# Substitutions in an antibody Fv against a restriction endonuclease

The surface covered by the binder combined helices and neighbouring loops of a restriction endonuclease from unclassified Eubacteriales. Aromatic and methionine side chains lay there beside several basic residues. The structures and outcomes described here are predictions from a structural model, plausible but never verified by measurement.

Target, possibly a single domain of the enzyme: MDGREFERFCAMLLQKNGFTKVQLTQASGDQGVDILAEKGGVQYAIQCKCYSSDLGNTPVQEVNAGRMIYGRHVGVVMTNRYFTRGAKEAAAQTNVLLWDRDTMKDFMRNI

Starting Fv: VH: EVQLQQSGPELVKPGASVKMSCKASGYTLTDKYSHWVKQKPGQGLEWIGYINLDNGNTKYNEKFKGKATLTSDKSSSTAYMELSSLTSEDSAVYYCARGADFEYWGQGTLVTVSA VL: DIVMTQSPATLSVTPGDRVSLSCRASQSIFDFIHWYRQKSHESPRLLIKYADELESGIPSRFSGSGSGSDFTLSINSVEPEDVGVYYCQNRKKLPITFGSGTKLEIK

Numbering is sequential along each chain rather than by an antibody scheme, and binder residues are marked VH or VL.

The starting interface rested on VL. VL Phe30 lay against target Glu5, Phe6, Phe9 and Cys50, and VL Phe32 against target Phe9 and Met108. VL Asp31, Asp52 and Glu53 supplied salt bridges to a basic patch formed by target Arg81, Arg101 and Lys105. Each round altered the running best, initially this design.

## Round 1: VL S28G + E53W + K92G

On this prediction, VL S28G + E53W + K92G would make binding far weaker. VL Ser28 had grazed target Asp2 and Glu5, VL Glu53 had paired with target Arg101 and Lys105, and VL Lys92 had paired with target Glu5 while resting on Phe9. The variant could not be placed reliably on the target and was discarded. Lost charge pairing was a plausible cause, but the substitutions were not separated.

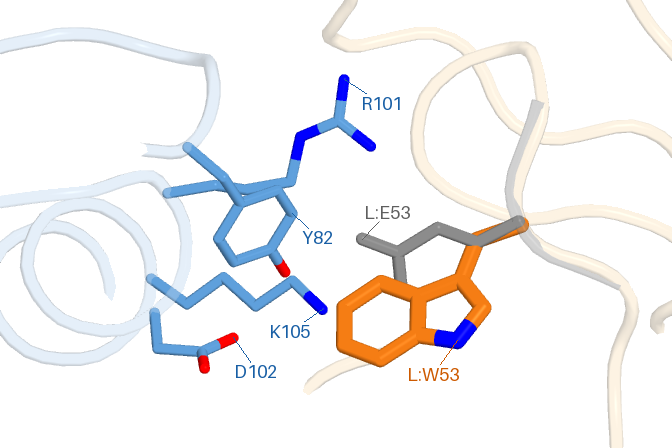
VL E53W, overlaid on the earlier complex, with the old side chain gray, the new one orange, and target Tyr82, Arg101, Asp102 and Lys105 blue. The close-ups each come from a single predicted structure, whose polar contacts are dashed; a bond that most other predictions lack is treated as absent in the text.

## Round 2: VL K92M

The VL K92M variant was predicted to bind far less strongly than the running best. No dependable binding geometry emerged. Methionine has roughly the reach of lysine and might still have covered target Phe9, but it cannot form a salt bridge with target Glu5. The charge therefore seemed important for anchoring this early interface, and VL Lys92 stayed in CDR-L3.

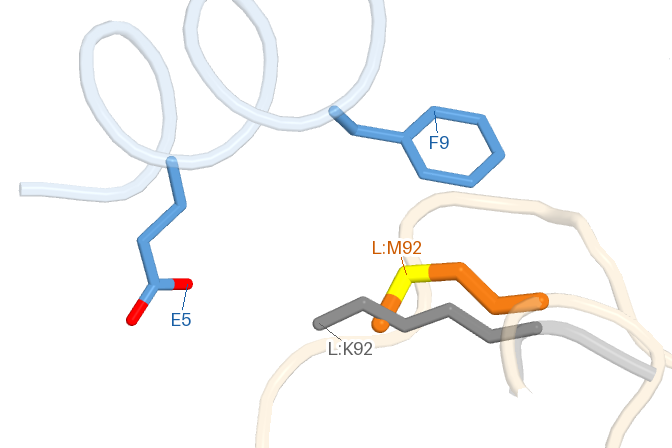
VL K92M beside target Glu5 and Phe9.

## Round 3: VL Y50D

The computed effect of VL Y50D on binding was unfavorable. In CDR-L2, the tyrosine had rested against target Lys105. Aspartate lay against target Arg101 and formed salt bridges with it and Lys105, while VH Asp31 and Asp101 gained bridges to target Arg109 and Lys105, respectively. These pairings apparently failed to compensate for the ring, perhaps because charged groups are costly to strip of water. Tyrosine was retained.

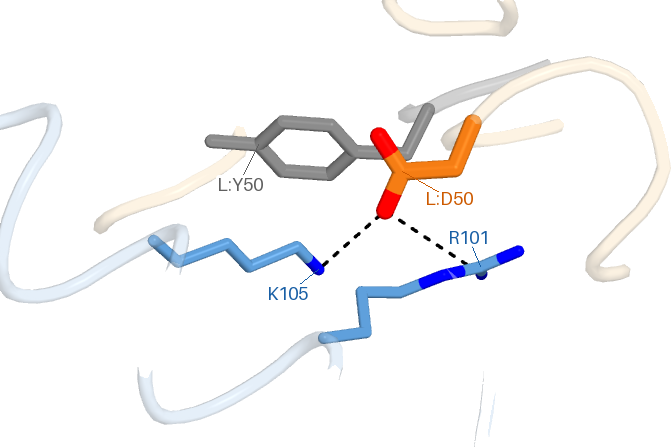
VL Y50D with target Arg101 and Lys105.

## Round 4: VH A100W

Adding VH A100W was expected to tighten binding, and the variant became the running best. The alanine in CDR-H3 had made no persistent contact, whereas tryptophan reached Met108 and Arg109 on a target helix. Its broad indole ring probably helped by covering the methionine and the hydrocarbon portion of the arginine.

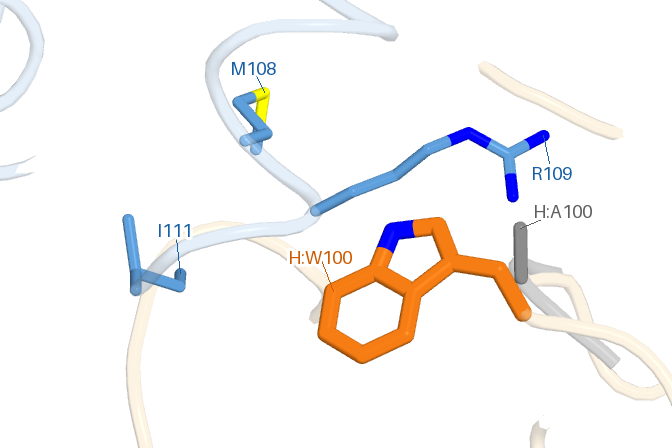
VH A100W near target Met108, Arg109 and Ile111.

## Round 5: VH N57K

As modelled, VH N57K would strengthen binding, and it was carried forward. The CDR-H2 asparagine had no lasting contact with the target, and the longer lysine only brushed target Asn110. So marginal a contact did not explain the gain.

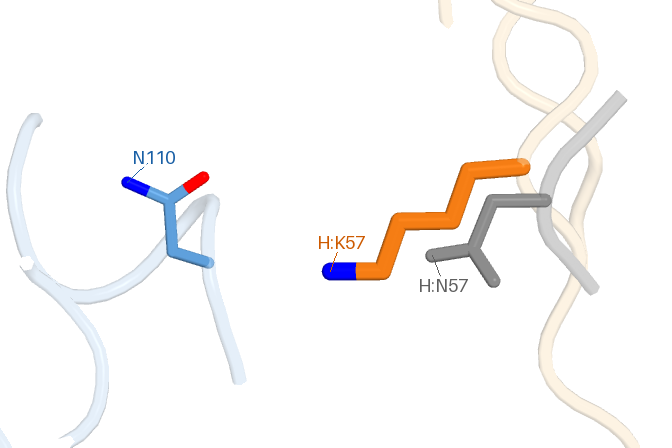
VH N57K beside target Asn110.

## Round 6: VL L94F

With VL L94F, modelled binding was weaker than that of the running best. The leucine in CDR-L3 had skimmed target Ile111, the last residue of the chain, and phenylalanine packed against it more fully. The contacts thus offered no clear reason for the loss, and leucine was kept.

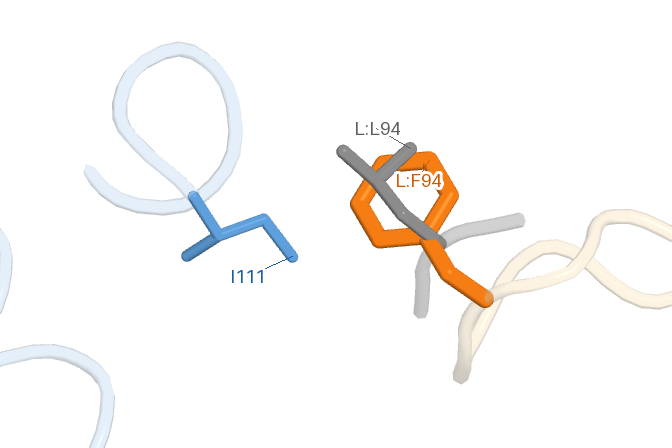
VL L94F next to target Ile111.

## Round 7: VH W100F

VH W100F had an unfavorable predicted effect on binding. In the running best, tryptophan spanned target Met108, Arg109 and Ile111, but the smaller phenyl ring no longer reached Ile111. New packing of VL Asp31 on target Asn80 and VL Glu53 on target Arg101 did not make up the difference. Ring size appeared to matter, and tryptophan remained.

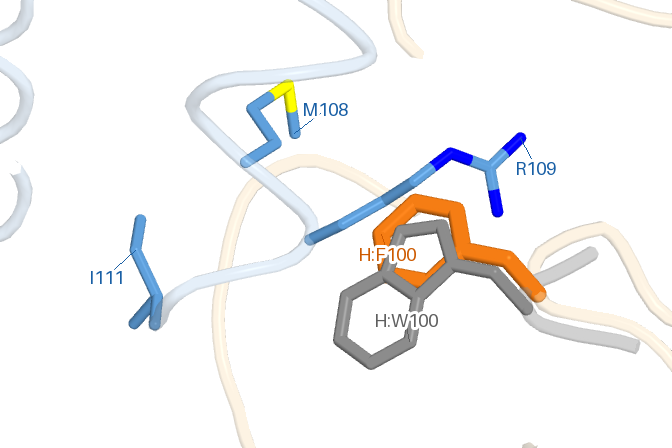
VH W100F with target Met108, Arg109 and Ile111.

## Round 8: VL L94V

Introducing VL L94V was expected to weaken binding, so it was not kept. The shorter valine lost even the light contact that leucine had made with target Ile111. Since phenylalanine had increased that contact and also fared worse, the extent of packing alone did not explain the preference for leucine in this background.

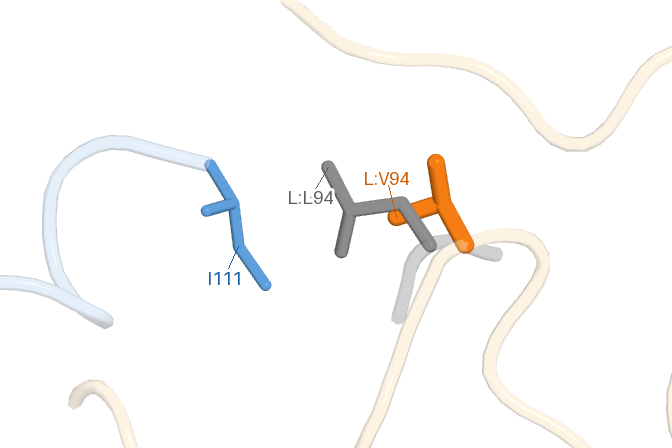
VL L94V near target Ile111.

## Round 9: VH W100A

By this prediction, reverting with VH W100A would make binding far weaker. Alanine gave up the packing across target Met108, Arg109 and Ile111, leaving only a glancing contact with Arg109. Elsewhere, VH Asp101 paired with target Lys105, VL Phe32 met target Asn80, and VL Tyr50 met target Arg101, without rescuing the variant. The decline from tryptophan through phenylalanine to alanine suggested a need for broad coverage here, and tryptophan was retained.

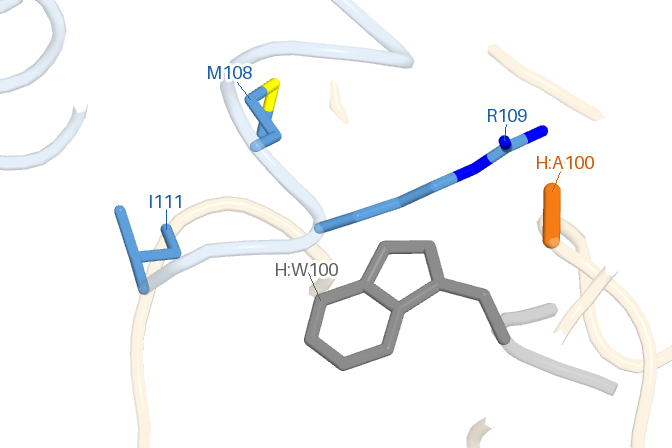
VH W100A beside target Met108, Arg109 and Ile111.

## Round 10: VH S34M + K57N + W100K

The VH S34M + K57N + W100K variant was computed to bind far less strongly than the running best and was set aside. Neither serine nor methionine at VH position 34 engaged the target, and VH Asn57 lost the faint contact with target Asn110. VH Lys100 formed a salt bridge with target Asp106, but lay against target Arg109, bringing like charges together. Repulsion and loss of the indole were plausible causes, although the reversal at VH position 57 may also have contributed.

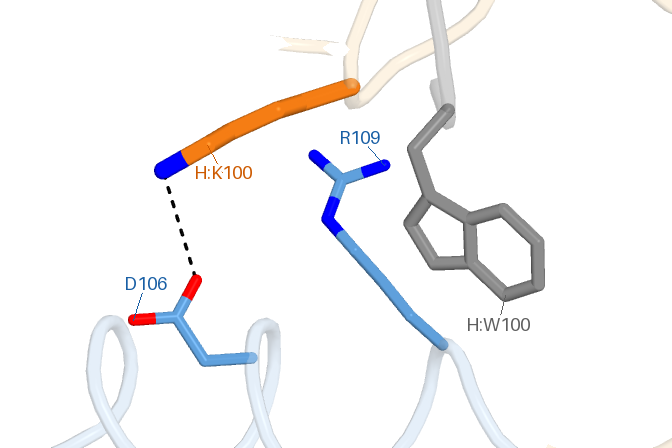
VH W100K with target Asp106 and Arg109, the earlier binder superimposed on the new complex.

## Round 11: VH Y33G

The modelled effect of VH Y33G on binding was adverse. This CDR-H1 tyrosine had lain against target Arg109 and hydrogen-bonded to its backbone, and glycine did neither. VH Lys59 gained a hydrogen bond to the backbone of target Ile111, and VL Asp31 packed against target Asn80, but the hold on Arg109 was apparently worth more. The substitution was dropped.

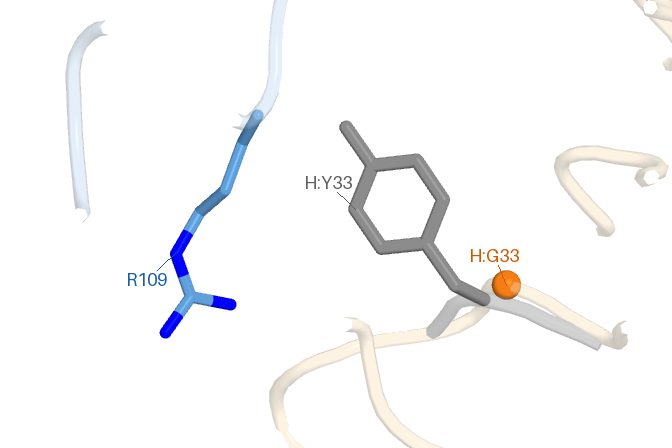
VH Y33G next to target Arg109.

## Round 12: VH Y50L

Placing VH Y50L in the binder was predicted to loosen binding. The CDR-H2 tyrosine had only skirted target Arg109 and Ile111, and leucine made no sustained contact, although VH Lys59 again bonded to the backbone of target Ile111. The ring may have supported neighbouring binder loops, a role its target contacts could not establish. Tyrosine stayed.

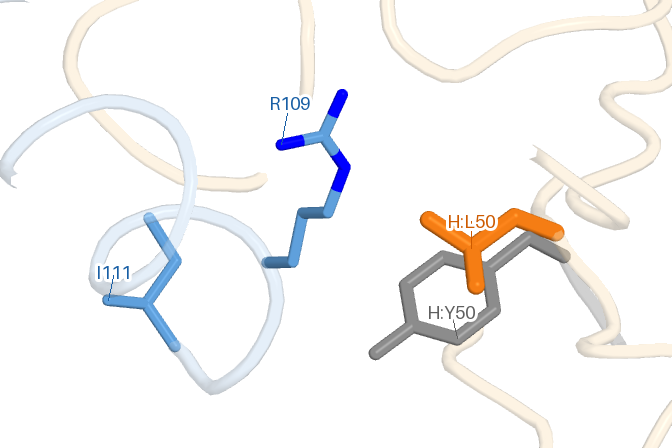
VH Y50L with target Arg109 and Ile111.

## Round 13: VL K93G

On this prediction, VL K93G would make binding stronger, and the variant became the running best. Glycine removed a marginal contact with target Ile111, and the salt bridge between VL Asp52 and target Arg101 also disappeared. These losses did not account for the improvement. Greater backbone freedom in CDR-L3, or less positive charge facing a basic surface, might have done so.

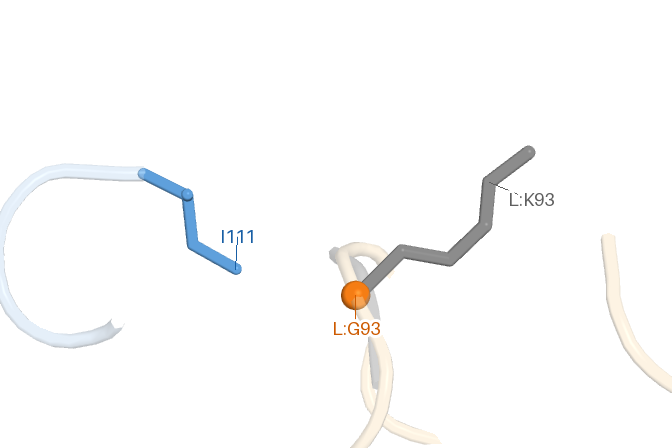
VL K93G near target Ile111.

## Round 14: VH Y33E + VL D52Q + VL L94F

The variant carrying VH Y33E + VL D52Q + VL L94F was predicted to bind more strongly than the running best, which it replaced. VH Glu33 still lay against target Arg109, exchanging the tyrosine's hydrogen bond to the backbone for a salt bridge. VL Gln52 hydrogen-bonded to the backbone of Ser52 in a target loop, whereas aspartate had only grazed target Arg81 and Arg101. VL Phe94 rested on target Ile111, as leucine by then also had.

Elsewhere, VH Asp31 gained a salt bridge to target Lys105, and VH Lys57 hydrogen-bonded to target Asn110 and the Arg109 backbone. A like-charge approach between VH Lys59 and target Lys16 disappeared, as did the VL Asp31 salt bridge and VL Tyr50 backbone hydrogen bond to target Arg101. Better charge matching was a reasonable interpretation, but no single substitution could be credited, particularly as VL L94F alone had fared worse in an earlier background.

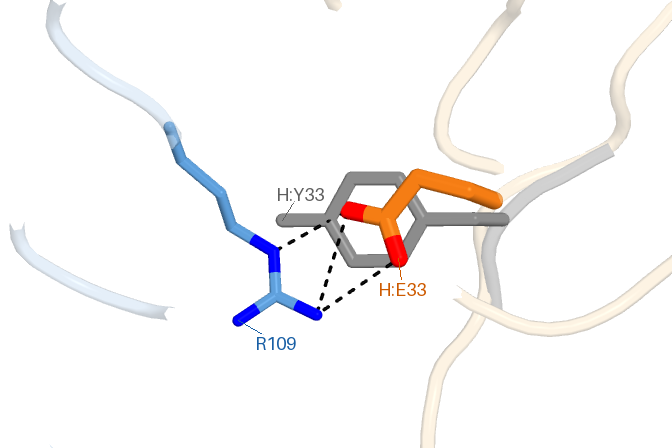
VH Y33E beside target Arg109, the earlier binder superimposed on the new complex.

## Round 15: VL Y50S

For VL Y50S, the computed effect on binding was unfavorable. The tyrosine, which now lay against target Arg101, gave way to a serine that hydrogen-bonded to that residue, and VH Asp31 lost its salt bridge to target Lys105. As with aspartate, a small polar side chain seemed a poor exchange for aromatic packing along a long basic side chain. Tyrosine was kept.

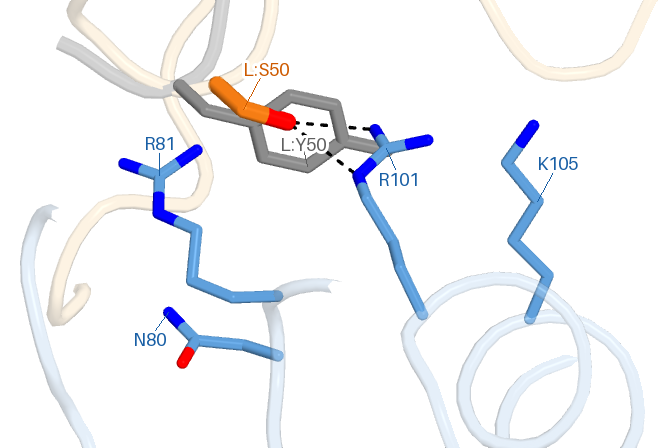
VL Y50S among target Asn80, Arg81, Arg101 and Lys105.

## The resulting design

The best design overall came from round 14 and was predicted to bind far more strongly than the starting Fv. It carried VH Y33E + N57K + A100W and VL D52Q + K93G + L94F.

Final Fv: VH: EVQLQQSGPELVKPGASVKMSCKASGYTLTDKESHWVKQKPGQGLEWIGYINLDNGKTKYNEKFKGKATLTSDKSSSTAYMELSSLTSEDSAVYYCARGWDFEYWGQGTLVTVSA VL: DIVMTQSPATLSVTPGDRVSLSCRASQSIFDFIHWYRQKSHESPRLLIKYAQELESGIPSRFSGSGSGSDFTLSINSVEPEDVGVYYCQNRKGFPITFGSGTKLEIK

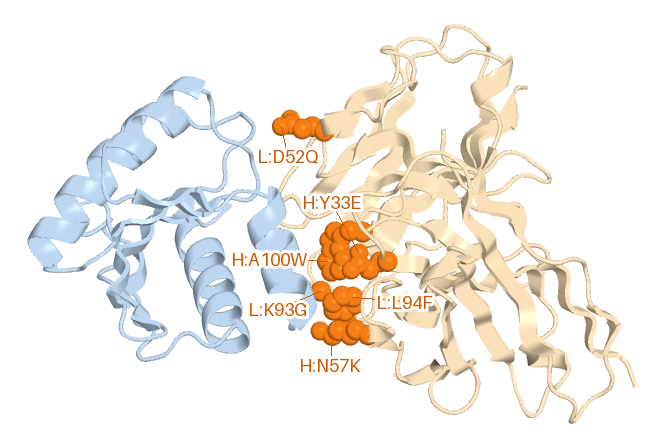
The whole final complex, with the target pale blue, the binder pale orange, and side chains that differ from the start as orange spheres.

The predictions favored aromatic coverage of the target's helices. The clearest case was VH Trp100, which finally lay across target Lys105, Met108 and Arg109, while VL Tyr50 was preferred beside target Arg101. VL Phe30 and Phe32 covered the patch around target Phe9 in both the starting and final designs, although neither was varied. Lysine was strongly favored over methionine at VL position 92, even though the final model retained only its packing against target Phe9.

Around this core, the favored design offered acidic side chains to the basic surface: VH Asp31, Glu33 and Asp101 to the region of target Lys105 and Arg109, and VL Asp31 and Glu53 to that of target Arg81 and Arg101. Long polar side chains, VH Lys57, VH Lys59 and VL Gln52, reached the target backbone. Glycine suited VL position 93, whereas VH Glu33, VL Gln52 and VL Phe94 were supported only as a set.

The predictions disfavored a smaller or positively charged residue at VH position 100, loss of the side chain at VH position 33, valine at VL position 94, and removal of the charge on VL Lys92. They also disfavored giving up the Tyr50 ring in either chain, even where the replacement brought new salt bridges or hydrogen bonds.